The target was a Methylobacterium protein containing a HipA N-terminal subdomain 1, possibly represented here by a single domain. Its binding site combined strand residues (D33, T40, T42, T63 and E65), loop residues (Q35, F36, R45 and R59 through F62) and P51 in a helix.

Target sequence: MPEGFLMPFELVQSPDGYVALLDGAQAAEVVYDPQFRAWTITADRDRFAAPVNLPGVFRGLFTHEVKTLGDVFRFFGVPLPGSAEVERSLIDIAHHRGTTILDRLERDAA

The starting design, a helical minibinder of 64 residues, was: SREKYAGMPAEDALALLESEMATYEAERAELKERGDDNDRLNEVYDEIMERREVYREVKRKAAQ

All structures and outcomes described here were computed, and none rests on a measured affinity. Every swap was made in the binder, and each variant was built on the running best and compared with it.

Variant 1 combined R28Y in helix 2 with R52V and K59N in helix 3. Both arginines had formed salt bridges with target E65, R52 also lay against target F36, and K59 only grazed target Q35. Computed binding went down sharply, and the variant could not be placed reliably on the target. Removing both positive partners of E65 was a plausible cause, although the swaps were not separated.

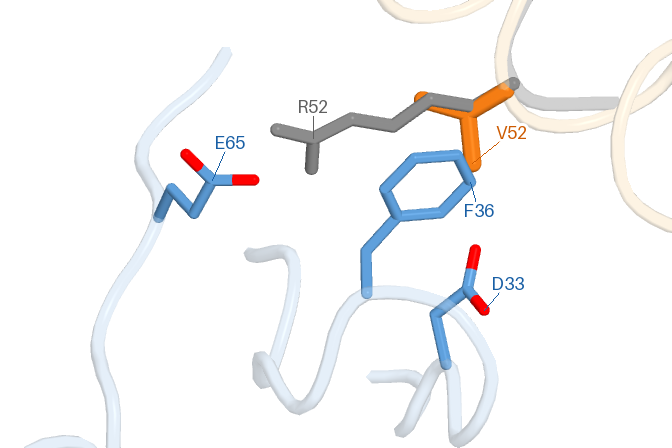
R52V is overlaid on the earlier design's pose near target D33, F36 and E65, with the old side chain gray, the new one orange and target residues blue. In every panel, a dashed line is a polar contact in that particular model; the text follows the consensus of the predictions, so the two can differ.

Variant 2 carried Y45H alone, replacing a helix 3 tyrosine that rested on target T63. The swap was predicted to impair binding, and the pose became uncertain. The smaller, more polar histidine may have covered the target's strand less well.

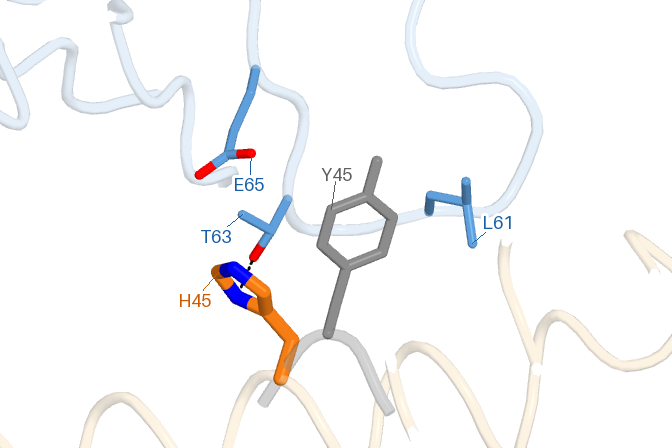
Y45H is shown with target L61, T63 and E65.

Variant 3 made three helix 3 swaps, D39E, L41Q and R52Y. D39 had brushed target P51, L41 had leaned on target L61, and R52 had reached target F36 and E65. The variant came out far behind in the prediction, without a dependable pose. A polar glutamine beside L61 or the loss of the arginine's charge could each have contributed.

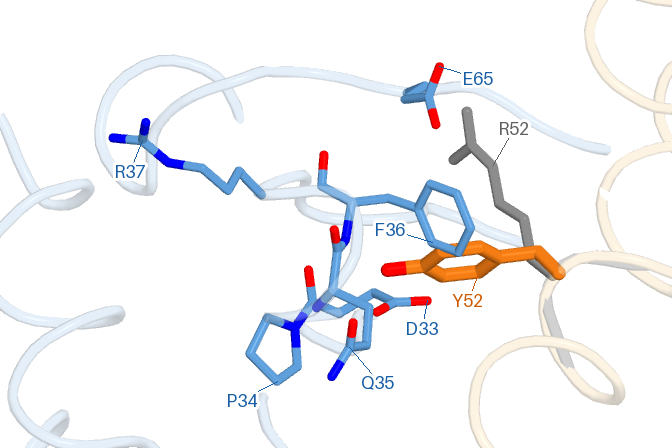
R52Y is overlaid on the earlier pose near target D33, F36 and E65.

Variant 4 changed only one residue, with R28F replacing an arginine paired with target E65. It was predicted to bind much more weakly, and no reliable complex emerged. Phenylalanine cannot pair with a carboxylate, so the result suggested that the salt bridge from helix 2 mattered.

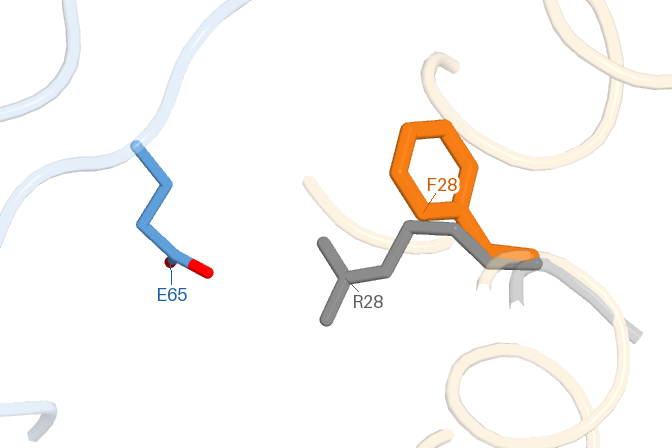
R28F is overlaid on the earlier pose beside target E65.

Variant 5 brought together N38D, L41F and R56Q, all in helix 3. N38 had hydrogen-bonded to the backbone of target R59 and, like L41, touched target L61, while R56 had a salt bridge to target D33. Computed binding fell steeply and the placement was unresolved. Aspartate cannot normally donate a hydrogen bond and glutamine cannot form a salt bridge, so either change might have hurt, as might the bulkier ring at 41.

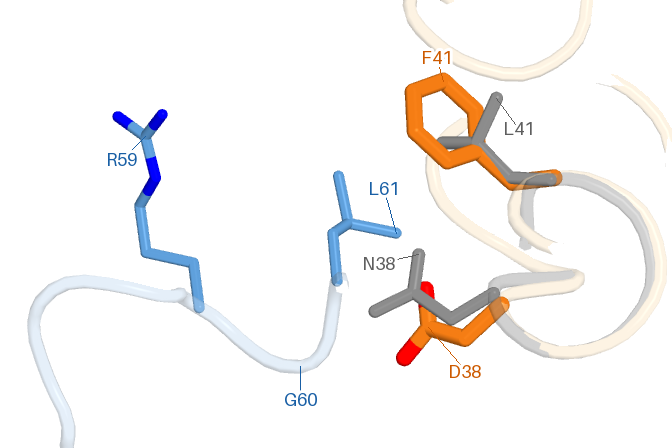
N38D and L41F are overlaid on the earlier pose with target R59, G60 and L61.

In variant 6, N38R and N42L replaced the two asparagines that flanked target L61. N38 had bonded to the backbone of target R59, and N42 to that of target G60 and F62. The pair was predicted to impair binding severely, leaving no trustworthy pose. Leucine has no polar group to offer the loop backbone, which was a likely cost, though the arginine's share was unknown.

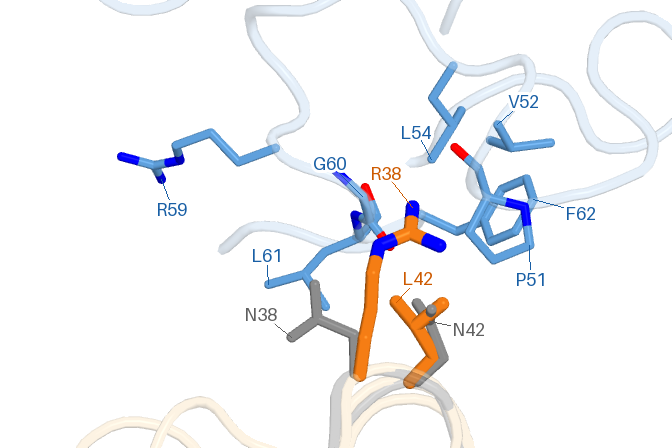
N42L and N38R are overlaid on the earlier pose along target R59 through F62.

Variant 7 combined A29D, N38K and R52H. A29, in helix 2, had no stable contact with the target, N38 met target R59 and L61, and R52 met target F36 and E65. Computed binding went up, and this variant became the running best with all three swaps carried forward.

D29 remained out of steady contact, and K38 kept the backbone bond to R59 and the contact with L61. H52 gave up the salt bridge to E65 but hydrogen-bonded to target D33 and nestled against D33, Q35 and F36, while binder Y45 gained contact with E65. A compact, polar ring may have suited this mixed acidic and aromatic patch, although the gain could not be assigned to one swap.

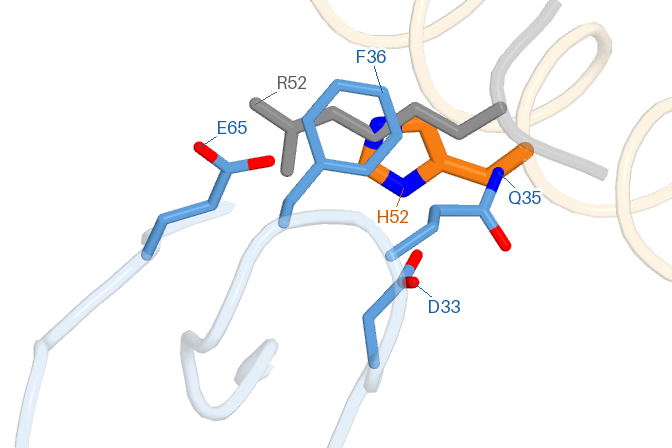
R52H is shown with target D33, Q35, F36 and E65.

Variant 8 introduced N42R, Y45W and Y55R along helix 3. N42 had bonded to the backbone of target G60 and F62, Y45 had covered target T63 and E65, and Y55 had touched target Q35. The prediction put it far behind the running best and gave no clear pose. The larger side chains at 42 and 45 may have crowded the interface.

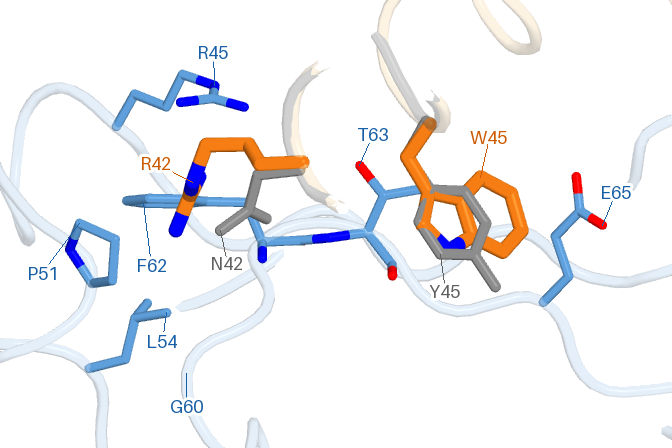
N42R and Y45W are overlaid on the earlier pose near target G60, F62, T63 and E65.

Variant 9 was the single swap H52G, at the histidine that bonded to target D33 and lay against target Q35 and F36. Computed binding dropped heavily, and the docking became unreliable. Glycine has no side chain to make those contacts and also tends to destabilize helices, so both effects may have been involved.

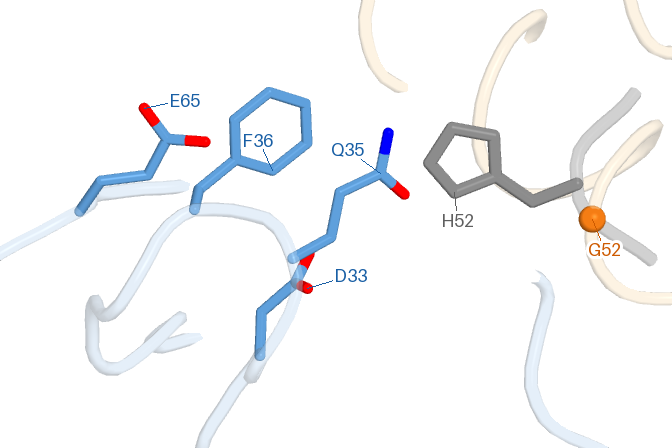
H52G is shown with target D33, Q35, F36 and E65.

Variant 10 carried R28V, N42W and M49D. These replaced the arginine paired with target E65, the asparagine bonded to target G60 and F62, and a helix 3 methionine resting on target T40 and T63. Much weaker binding was predicted, with no settled pose. Each swap had a possible cost: a lost charge pair, lost backbone bonds, or a carboxylate pressed against the strands.

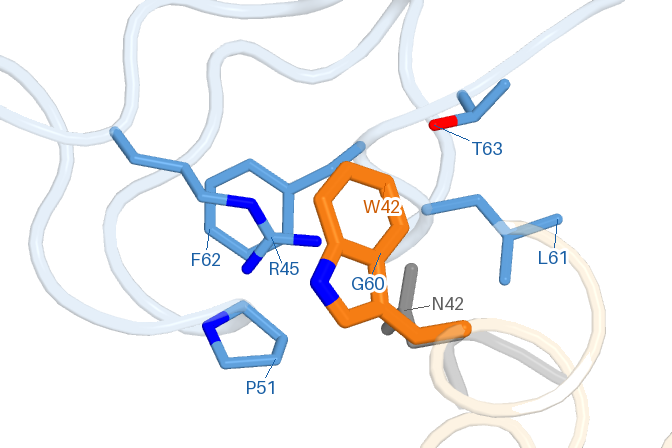
N42W is overlaid on the earlier pose near target G60, L61 and F62.

Variant 11 joined M21R in helix 2 with L41F and R56T. M21 had only skimmed target Q35, L41 had contacted target L61, and R56 had paired with target D33. It finished well behind in the prediction and could not be positioned with confidence. Like variant 5, it both put phenylalanine at 41 and removed the charge at 56, so those explanations remained entangled.

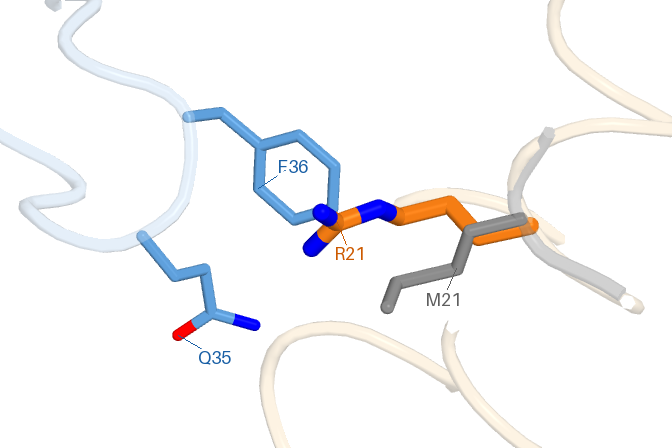
M21R is overlaid on the earlier pose beside target Q35 and F36.

Variant 12 paired N42V with Y55I, at residues that had met the target's G60 to F62 loop and Q35, respectively. The swaps were predicted to impair binding greatly, and the pose was indeterminate. Valine could not reproduce the asparagine's backbone hydrogen bonds, and two β-branched residues may also have weakened helix 3.

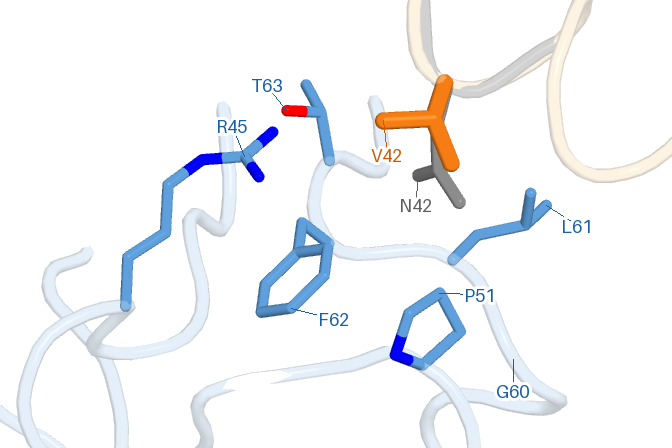
N42V is overlaid on the earlier pose near target G60, L61 and F62.

Variant 13 combined I48Y and Y55N in helix 3. I48 had made no lasting contact with the target, and Y55 had rested against target Q35. Computed binding went far down, with no credible placement. The earlier contacts did little to explain so large a loss, though a tyrosine at 48 might have been too bulky.

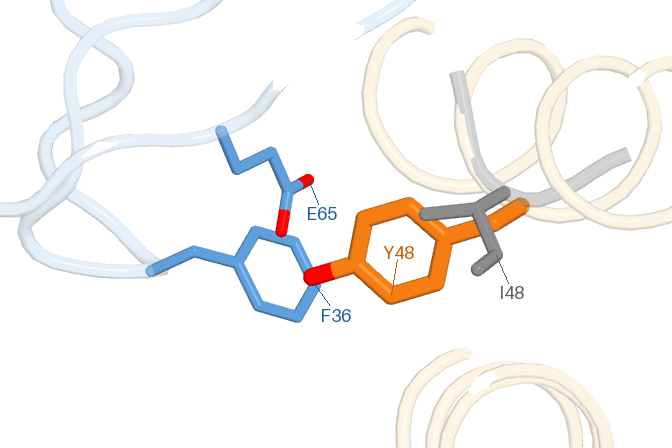
I48Y is overlaid on the earlier pose near target F36 and E65.

Variant 14 consisted of R28K, again at the arginine that formed a salt bridge with target E65. It was predicted to bind much more tightly and became the running best. K28 kept the same salt bridge, so its own contacts did not account for the size of the gain. In this design, binder Y45 also hydrogen-bonded to E65, and both Y45 and M49 reached target F36. The slimmer lysine may have let its neighbors settle while supplying the charge that phenylalanine had lacked.

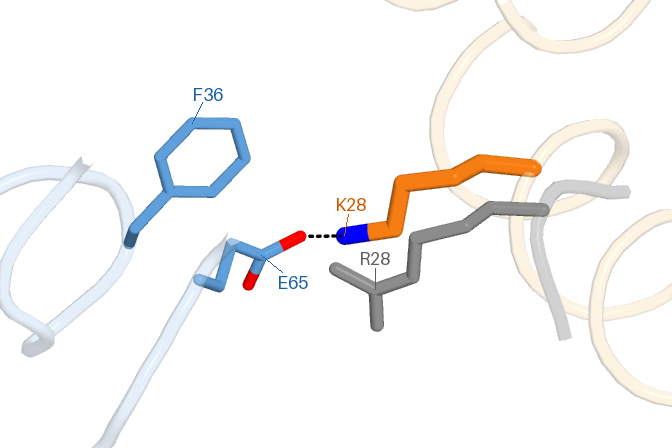
R28K is shown with target F36 and E65.

Variant 15 made the swaps L41R and M49A. L41 had sat against target L61, and M49 against target F36, T40 and T63. This variant came out far behind in the prediction, its pose undetermined. A charge beside L61 and a gap left by alanine could both have eroded nonpolar contact.

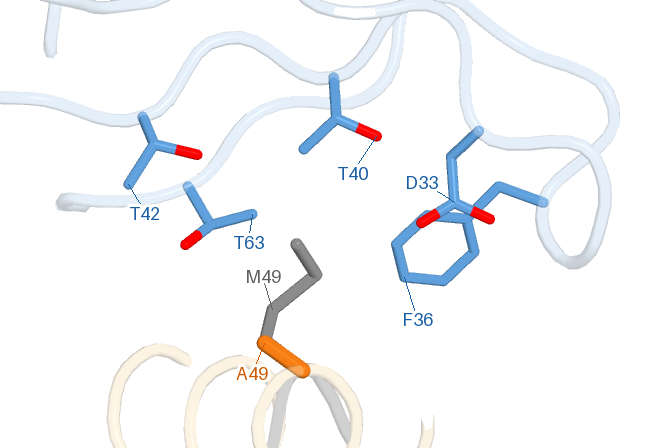
M49A is overlaid on the earlier pose near target F36, T40 and T63.

Variant 16 combined D39Y with Y45H. D39 had minimal contact with target P51, whereas Y45 now touched target F36, T63 and E65 and hydrogen-bonded to E65. Computed binding declined sharply, and no pose was reliable. Since Y45H alone had lowered computed binding in variant 2, the shorter ring was the likelier cause, although D39Y may have added to it.

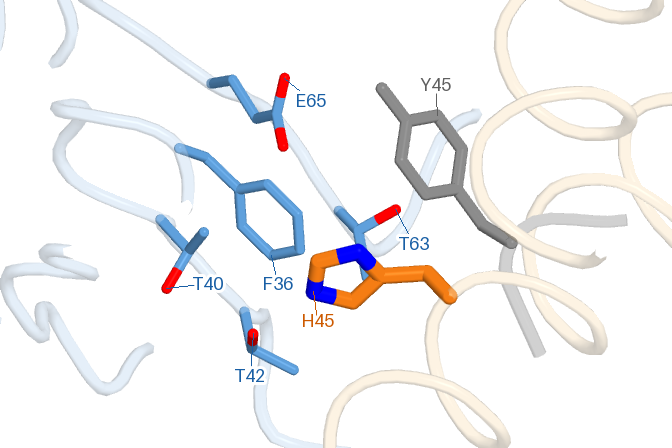
Y45H is shown with target F36, T63 and E65.

Variant 17 carried M49L and Y55H. M49 had lain across target F36, T40 and T63, and Y55 by then only brushed target Q35. The pair was predicted to improve binding, and both swaps entered the running best. L49 kept F36 and T63 but no longer reached T40, H55 still just grazed Q35, and binder R56 lost a hydrogen bond to Q35. These contacts did not explain the gain. Leucine may have preserved nonpolar cover with less flexibility than methionine, but neither swap was tested alone.

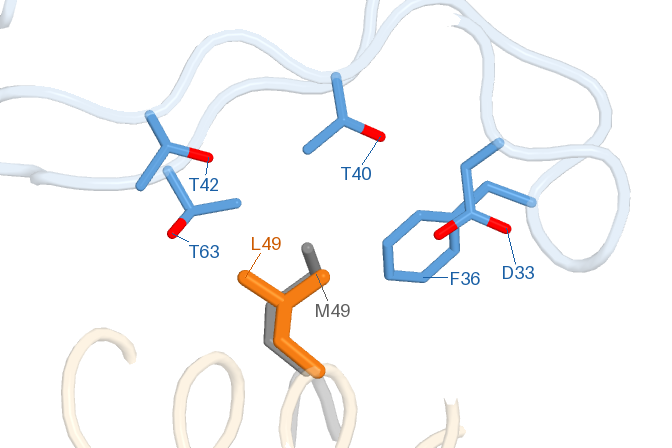
M49L is shown with target F36, T40 and T63.

Variant 18 combined D46Q and I48Y in helix 3. Binder D46 had formed a salt bridge with target R45, and I48 now lay against target F36. It was predicted to bind far more weakly and lacked a dependable pose. Neutralizing D46 removed a charge pair, and tyrosine at 48 may have crowded F36, as it might have in variant 13.

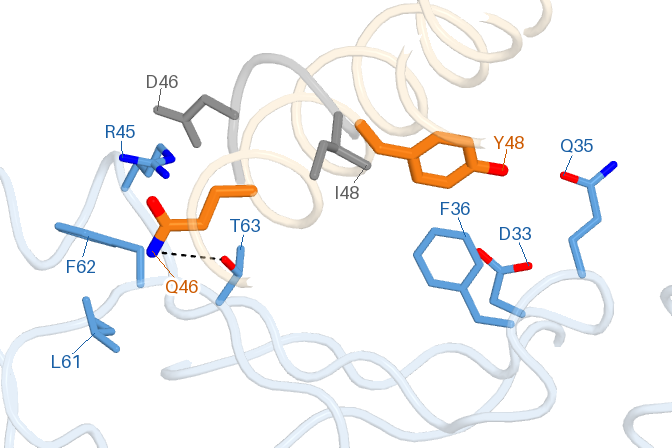
I48Y and D46Q are shown with target F36, R45 and T63.

The overall best was variant 17, which carried R28K, A29D, N38K, M49L, R52H and Y55H. It came out far ahead of the starting design in the prediction, with a confidently modelled interface.

Final sequence: SREKYAGMPAEDALALLESEMATYEAEKDELKERGDDKDRLNEVYDEILERHEVHREVKRKAAQ

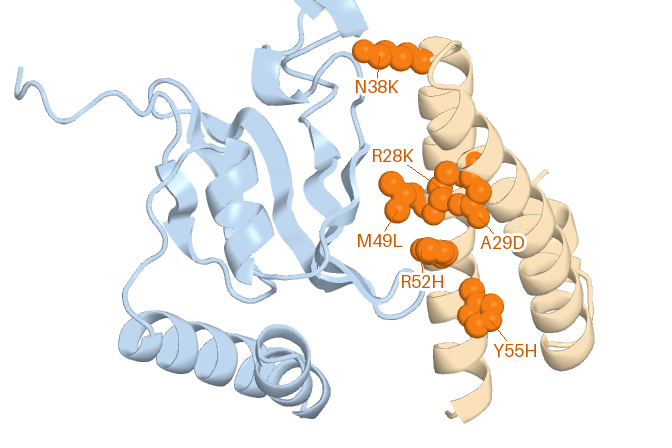
The whole final complex is shown with the target pale blue, the binder pale orange and the side chains that differ from the start as orange spheres.

Overall, the predictions favored a binder that laid helix 3 across the site and offered positive charge to target E65 from helix 2, through K28 and K32. Lysine was clearly preferred to arginine at 28. Around target F36 and T63, they favored nonpolar cover from binder I48 and L49, together with Y45, which also hydrogen-bonded to E65. A histidine at 52 suited target D33, Q35 and F36, and an aspartate at 46 paired with target R45. The target's R59 to F62 loop was served by backbone hydrogen bonds from binder K38 and N42, with L41 against target L61.

Single swaps argued against phenylalanine at 28, histidine at 45 and glycine at 52. The predictions also disfavored variants that replaced L41 or N42, neutralized D46, put tyrosine at 48, or placed alanine or aspartate at 49, although those changes were only seen in combination with others.